Side-chain swaps in a nanobody against a Lasiosphaeriaceae oxidoreductase-like protein

The target, an oxidoreductase-like protein from Lasiosphaeriaceae: MGLLGFFGQSEADKRATEIRTGTVAPKRAERQRCWEARDGFFACLDAHEIIDPVKDEKAAGRACAKENVKFEQDCAREWVTYFKKWRVQDIRKRARLEALQAQGATKMDVNSDFAARR

The starting nanobody (VHH): QVQLVESGGGLVQAGDSLTLSCAASGRTSSIYVMGWFRQHPGKEREFVASIIPAANIIYYADSVKGRFTISRDDVKNMVYLQMNSLKPEDTAVYYCAATDDIDNANLDDGDNYWGQGTQVTVSS

Predicted complex (target, then binder):
């Protein structure tokens, strides 16, 4: 039987807690893990045609629970909240841009960089 | 297409307070993160503080926690650095920085917009 874990908690566990609670700024590698987890969750939402995981919490939970758990583990809580809101705004912005292009905003699109991304 | 202008630097005595200001102009609606760096003579710029205004997320370097406070006036597109209990070790050129890249939350990756810097000198 080992000693109690009271003073044996790893530095990695302490660091992860500090990042999740917003006590310390994450380093580049920690941000990359957060971004990868965010993108994994958002890709899952896209595959299930879920736009807003907060409003559609039950659907997101049924389809993407594992991805959301990883996202919430690897990112600070405030960043999780912010990225979920940002997703909705970003999707709406892209939808507006697509609608403008479909309505014949052609003189804006003559040599546009908009069309370069796939 | 974003311009940053710092003000408020100067010469103060140890223990004094000083407030730096950073005014952003241009296409400021695309700015996600703003912050402050400082550069001691002969050293690289080091992070001081950052704010992500839309999320109310704030970070500080360990060396300034409890003494410095970053804040923002969204209406005026201003960011402030309140520096209290100043020490001679705080002597540096202070730079305002900003990014339009949300994934550059610590202003430590990619191209930032930079101000010209303002000198803070803390005498003992």
């Amino acid at each position: 039987m080992g000693l109690l874990g009271f003073f044996g908690q790893s530095e990695a566990d302490k660091r992860a807690t500090e990042i999740r609670t917003g006590t310390v700024a994450p380093k580049r590698a920690e941000r990359q893990r957060c971004w990868e987890a965010r993108d994994g969750f958002f890709a899952c939402l896209d595959a299930h045609e879920i736009i807003d995981p907060v409003k559609d919490e039950k659907a997101a939970g049924r389809a993407c629970a594992k991805e959301n758990v990883k996202f919430e583990q690897d990112c600070a809580r405030e960043w999780v909240t912010y990225f979920k809101k940002w997703r909705v705004q970003d999707i709406r912005k892209r939808a507006r841009l697509e609608a403008l292009q479909a309505q014949g905003a052609t003189k804006m699109d003559v040599n546009s960089d908009f069309a370069a991304r796939r | 297409q974003v311009q940053l202008v710092e003000s408020g630097g100067g010469l103060v005595q140890a223990g004094d307070s000083l407030t730096l200001s950073c005014a952003a102009s241009g296409r400021t609606s695309s700015i996600y993160v703003m912050g402050w760096f400082r550069q001691h003579p002969g050293k690289e710029r080091e992070f001081v503080a950052s704010i992500i205004p839309a999320a109310n997320i704030i970070y500080y370097a360990d060396s300034v926690k409890g003494r410095f406070t970053i804040s923002r006036d969204d209406v005026k597109n201003m960011v402030y650095l309140q520096m209290n209990s100043l020490k001679p070790e705080d002597t540096a050129v202070y730079y305002c920085a900003a990014t339009d890249d949300i994934d550059n939350a610590n202003l430590d990756d990619g191209d930032n917009y930079w101000g010209q810097g303002t000198q803070v000198t803390v005498s003992s």

The site on the target combines a loop from Thr23 to Pro26, a helical aromatic patch around Trp79 and Tyr82, and a basic stretch with Arg28, Arg31 and Arg38 near Trp35. The binder's CDR2 meets the loop and the aromatic patch, while CDR3 reaches from there to the arginines. Numbering is sequential along each chain and follows no antibody scheme. All structures and outcomes here are computed, not measured, and reflect a model's prediction of each variant's interface. Each step starts from the best variant so far, the working design, and is compared with it.

The first step is N106W in CDR3, where the binder's Asn106 hydrogen-bonds to the backbone of target Pro26. The variant ranks about the same and is set aside. Tryptophan lies against target Pro26, Arg31 and Trp79, and binder Asp108 gains a salt bridge to target Arg28. However, the hydrogen bond goes and binder Tyr59 loses touch with target Val24, so gains and losses may cancel.

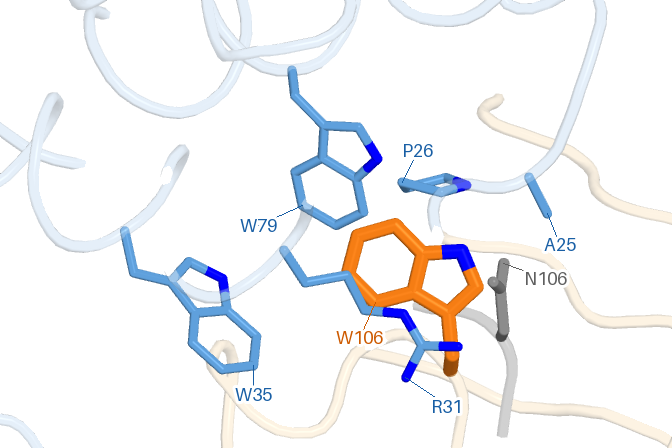
N106W near target Pro26, Arg31 and Trp79, with the old side chain gray, the new one orange and target residues blue. Throughout, dashed lines are the polar contacts of just the one model drawn; the text counts only contacts that most of the models share.

I57L changes a CDR2 isoleucine that rests on target Glu78 and Trp79. The swap is predicted to weaken binding, so Ile57 stays. The variant cannot be placed reliably, but since the side chains are equal in size, the position of the branch may matter.

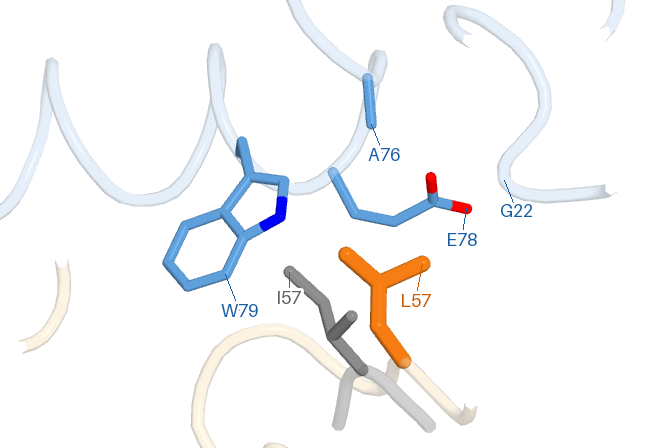
I57L beside target Ala76, Glu78 and Trp79.

A54G removes the CDR2 methyl group that touches target Tyr82. Predicted binding is essentially unchanged, and Ala54 is retained. The methyl seems to contribute little, though the variant's pose is uncertain.

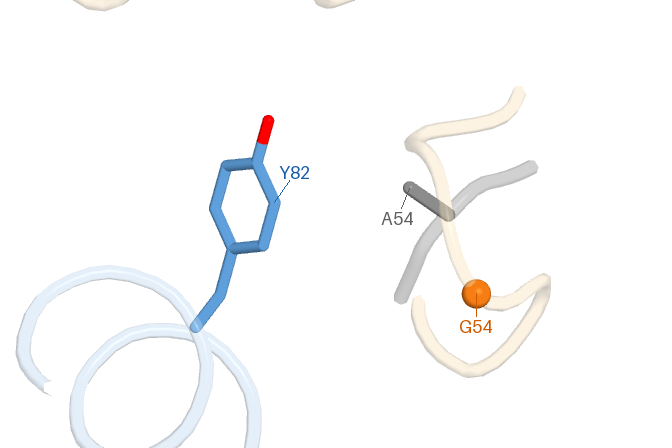
A54G next to target Tyr82.

Y32A trims a CDR1 tyrosine that only grazes target Tyr82 and Trp86. This variant ranks better and becomes the working design. Ala32 makes no lasting contact with the target. Elsewhere, binder Ala55 gains contact with target Trp79 as binder Ile52 loses it, and binder Ile102 leaves target Phe83. These contacts do not clearly explain the gain; perhaps removing a bulky ring lets neighboring loops settle differently.

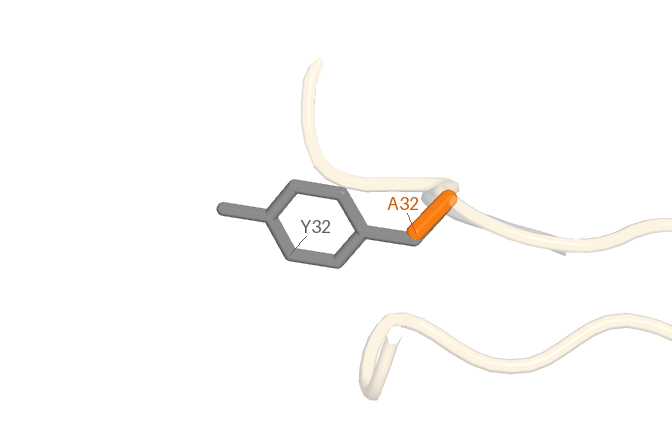
Y32A with the old binder laid onto the new pose and no target residue near enough to draw.

A55V enlarges a CDR2 alanine that now sits against target Trp79 and Tyr82. The result is predicted to bind more tightly, and the swap is carried forward. Valine keeps those contacts and also reaches target Glu78, probably filling spare room beside the rings with nonpolar surface.

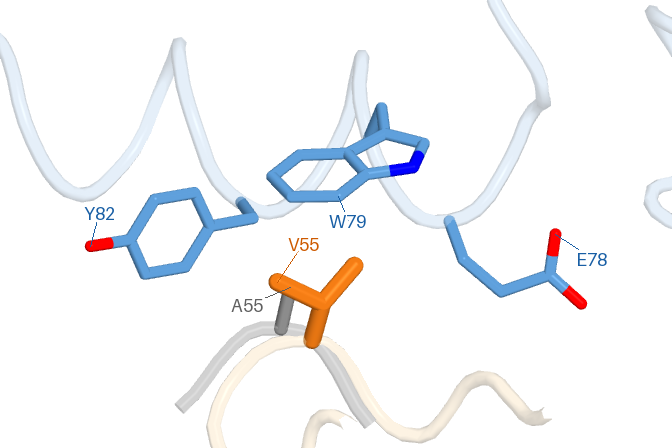
A55V among target Glu78, Trp79 and Tyr82.

D108T replaces the CDR3 aspartate that forms a salt bridge with target Arg31. It ranks far worse and is dropped. No dependable pose emerges, but threonine is neutral, so losing the charge pair is the likely cause.

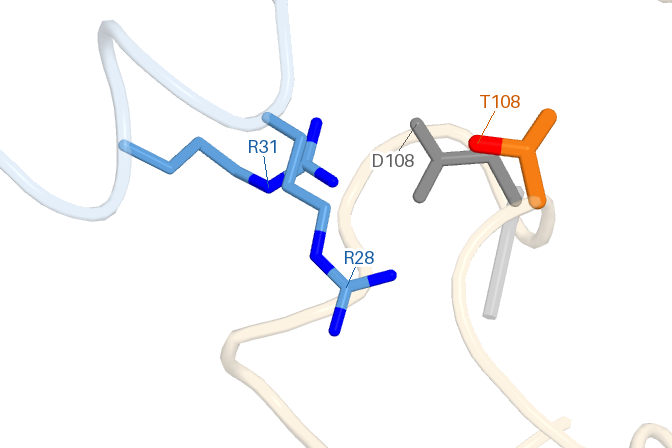
D108T with target Arg28 and Arg31.

D108S puts serine in place of the same aspartate, the partner of target Arg31. It is computed to be strongly unfavorable, again without a trustworthy pose, and Asp108 stays. Since serine is unbranched, the missing charge seems to explain both results better than threonine's shape does.

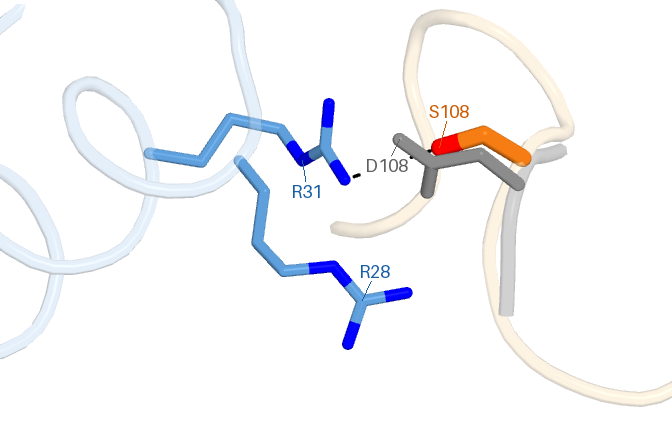
D108S with target Arg28 and Arg31.

N106G removes the binder side chain that hydrogen-bonds to the backbone of target Pro26. The ranking hardly moves, so the swap is not adopted. Glycine merely brushes target Arg31, which suggests that asparagine's bond brings little net benefit.

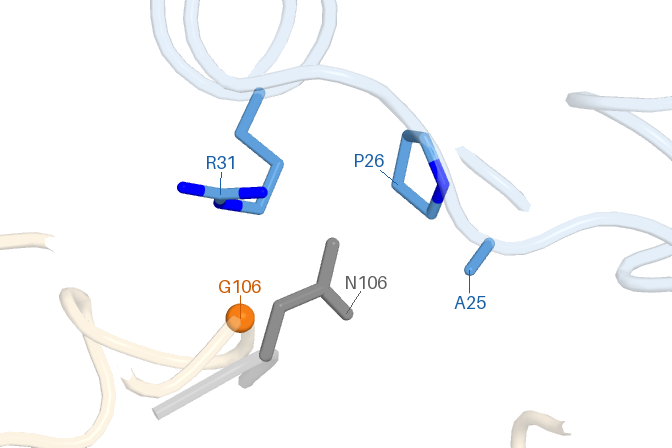
N106G near target Ala25, Pro26 and Arg31.

N106S exchanges that asparagine, still bonded to target Pro26, for a shorter polar residue. The variant is expected to be a stronger binder and becomes the working design. Serine bonds to the same backbone, so the contacts alone do not explain the difference. A compact hydroxyl may make the bond with less strain than asparagine, while glycine and tryptophan do not make it here at all.

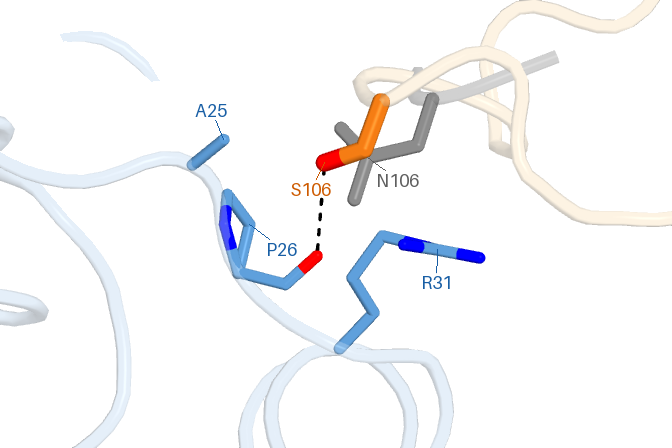
N106S near target Ala25, Pro26 and Arg31.

D103W alters a CDR3 aspartate that leans on target Trp35 and hydrogen-bonds through its own backbone to target Arg31. The variant is predicted to bind more weakly and is discarded. Tryptophan keeps those interactions and adds target Trp79, Tyr82 and Phe83. Binder Ala105 also settles on target Trp79, and the backbone of binder Asp108 bonds to target Arg28. The richer contacts do not account for the loss, which may reflect crowding or the removal of an acid near the arginines.

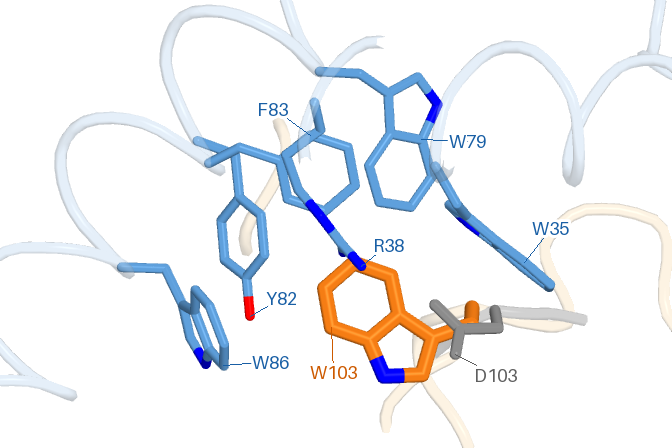
D103W among target Trp35, Arg38, Trp79, Tyr82 and Phe83.

V55I adds a carbon to the binder valine nestled against target Glu78, Trp79 and Tyr82. It ranks far worse, so Val55 remains. Isoleucine still touches the rings but loses Glu78, and a new salt bridge from binder Asp109 to target Arg31 does not compensate. The space appears to fit valine with little to spare.

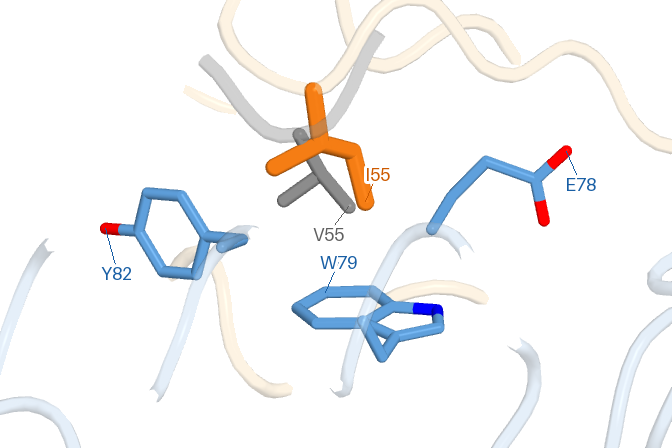
V55I beside target Glu78, Trp79 and Tyr82.

N104E introduces an acid at a CDR3 position that only skims target Arg31. The swap is computed to be unfavorable and is left out. Glutamate forms salt bridges with target Arg28 and Arg31, and binder Ala54 gains contact with target Tyr82, so the contacts offer no explanation. One possibility is competition with binder Asp108 and Asp109, which already pair with those arginines.

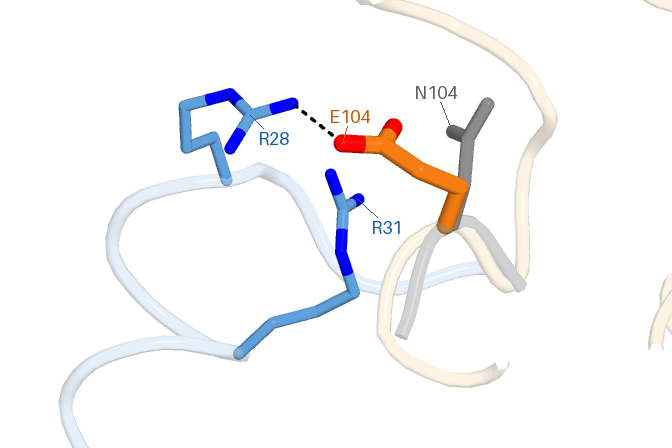
N104E with target Arg28 and Arg31.

Y59E replaces a CDR2 tyrosine that lies along target Gly22, Val24, Ala25 and Pro26 and hydrogen-bonds to target Trp79. A much weaker binder is expected, and Tyr59 is kept. The variant has no reliable pose; presumably a flexible, charged side chain cannot cover the loop as the ring does.

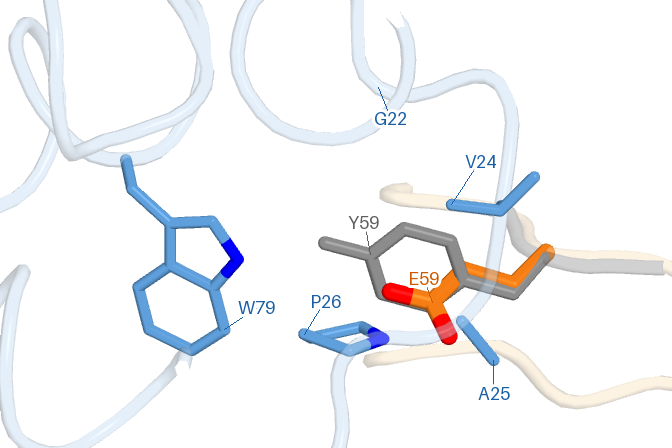
Y59E laid onto the earlier design's pose, by target Val24, Ala25, Pro26 and Trp79.

A105S adds a hydroxyl to a CDR3 alanine in light contact with target Arg31 and Trp79. It ranks about level with the working design, which stays as it is. Serine sits more firmly against Trp79, but the cost of partly burying a polar group may offset that.

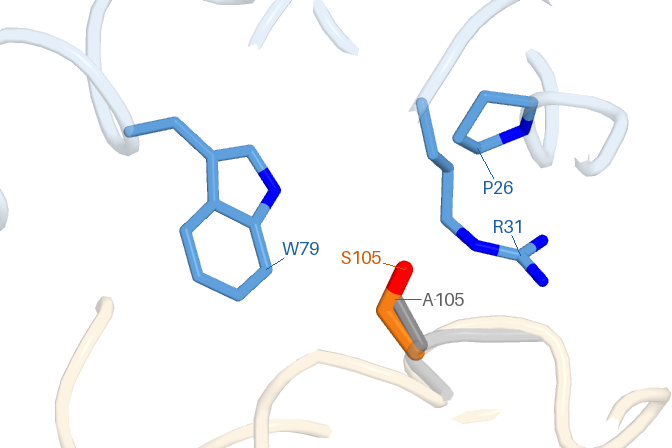
A105S near target Pro26, Arg31 and Trp79.

Y59I puts an aliphatic side chain where the binder's tyrosine spans the target loop and bonds to target Trp79. This is predicted to weaken binding sharply and is not kept. The pose is unresolved, but hydrophobicity alone seems insufficient without the flat ring and its hydroxyl.

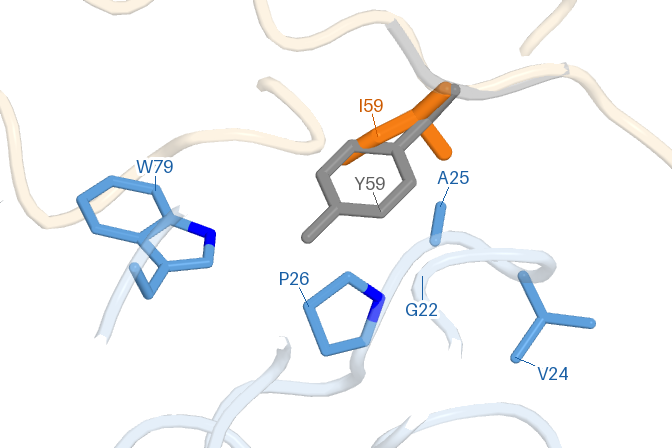
Y59I laid onto the earlier design's pose, by target Gly22, Val24, Pro26 and Trp79.

V55D brings a charge to the binder position that contacts target Glu78, Trp79 and Tyr82. The variant ranks far worse and is dropped. With no credible pose to inspect, the likely reasons are repulsion from Glu78 and the cost of stripping water from a carboxylate beside aromatic rings.

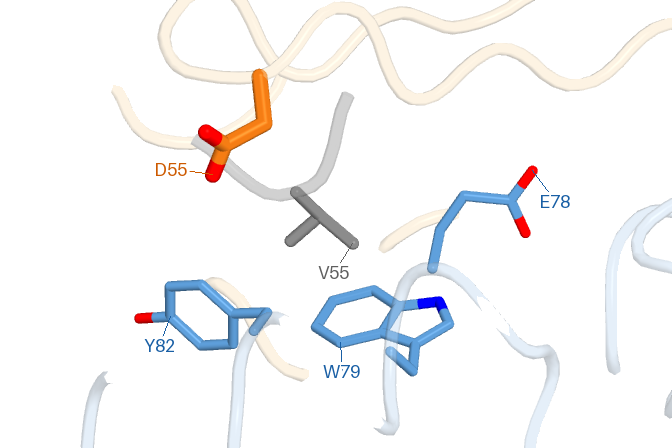
V55D laid onto the earlier design's pose, by target Glu78, Trp79 and Tyr82.

A105V enlarges the binder alanine that lightly touches target Arg31 and Trp79. Binding is predicted to be weaker, so Ala105 stays. Valine presses against target Pro26, Arg31 and Trp79, while binder Asp109 gains a salt bridge to target Arg31 and loses its packing against target Arg28. The branched side chain may nudge CDR3 out of place where the smaller serine is tolerated.

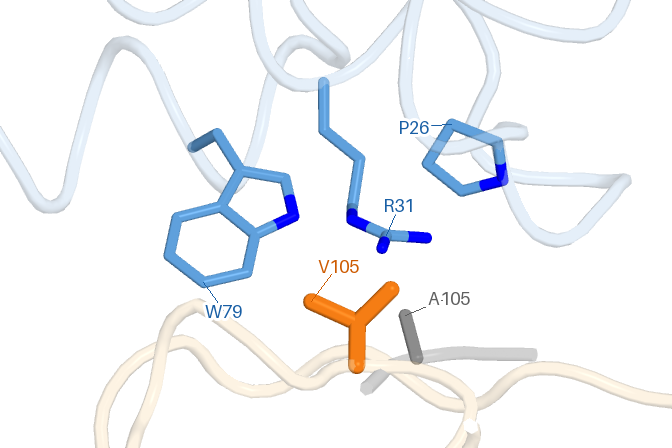
A105V near target Pro26, Arg31 and Trp79.

Y59D substitutes a short acid for the binder tyrosine that covers the target loop and bonds to target Trp79. It is computed to be highly unfavorable and is rejected. The model finds no convincing pose, and as with glutamate and isoleucine, losing the ring and its hydrogen bond is the probable cause.

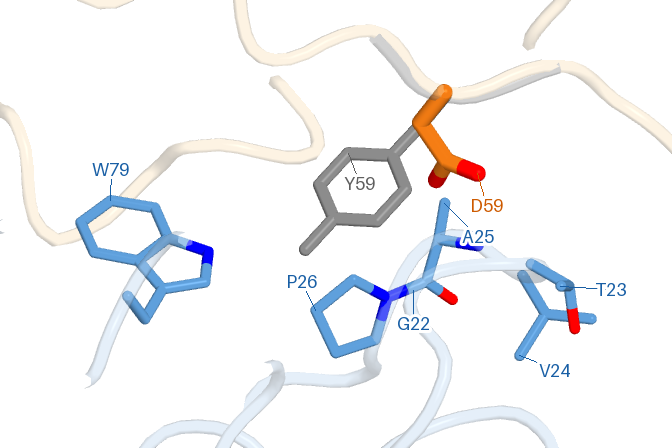
Y59D laid onto the earlier design's pose, by target Gly22 through Pro26 and Trp79.

The best design overall is Y32A+A55V+N106S, which ranks far better than the start and has a confidently predicted interface: QVQLVESGGGLVQAGDSLTLSCAASGRTSSIAVMGWFRQHPGKEREFVASIIPAVNIIYYADSVKGRFTISRDDVKNMVYLQMNSLKPEDTAVYYCAATDDIDNASLDDGDNYWGQGTQVTVSS

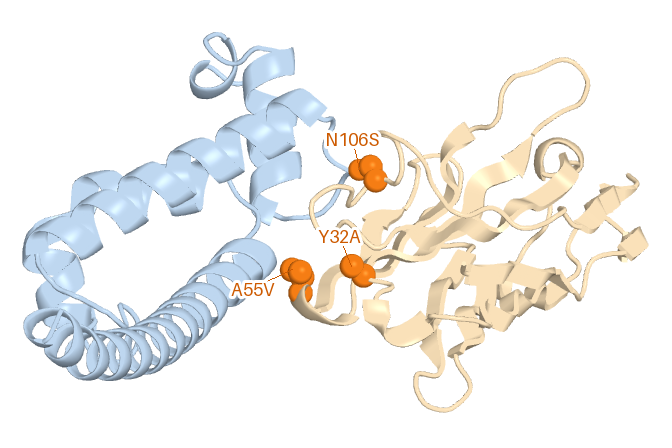
The whole final complex, with the target pale blue, the binder pale orange and the Y32A+A55V+N106S side chains as orange spheres.

Against this target, the predictions favor a tyrosine at binder position 59 to cover the target loop and bond to target Trp79. That loop is also held by the binder's framework, with Phe47 against target Ala25 and Lys65 bonded to the backbone of target Thr23. At binder position 106, a small hydrogen-bonding serine suits the backbone of target Pro26.

Beside the aromatic patch, valine is the best fit tried at binder position 55, supported by Ile57 on target Glu78 and Ile102 on target Trp79 and Tyr82. On the basic side, the predictions favor keeping the binder's existing acids: Asp108 paired with target Arg31, Asp109 with target Arg28, and Asp103 against target Trp35. Small residues are preferred at binder positions 32 and 105.

The predictions argue against replacing the binder's Tyr59, neutralizing Asp108, putting a longer or acidic residue at 55, using leucine at 57, adding bulk at 103 or 105, and adding an acid at 104. On this surface, a close fit appears to count for more than extra contacts.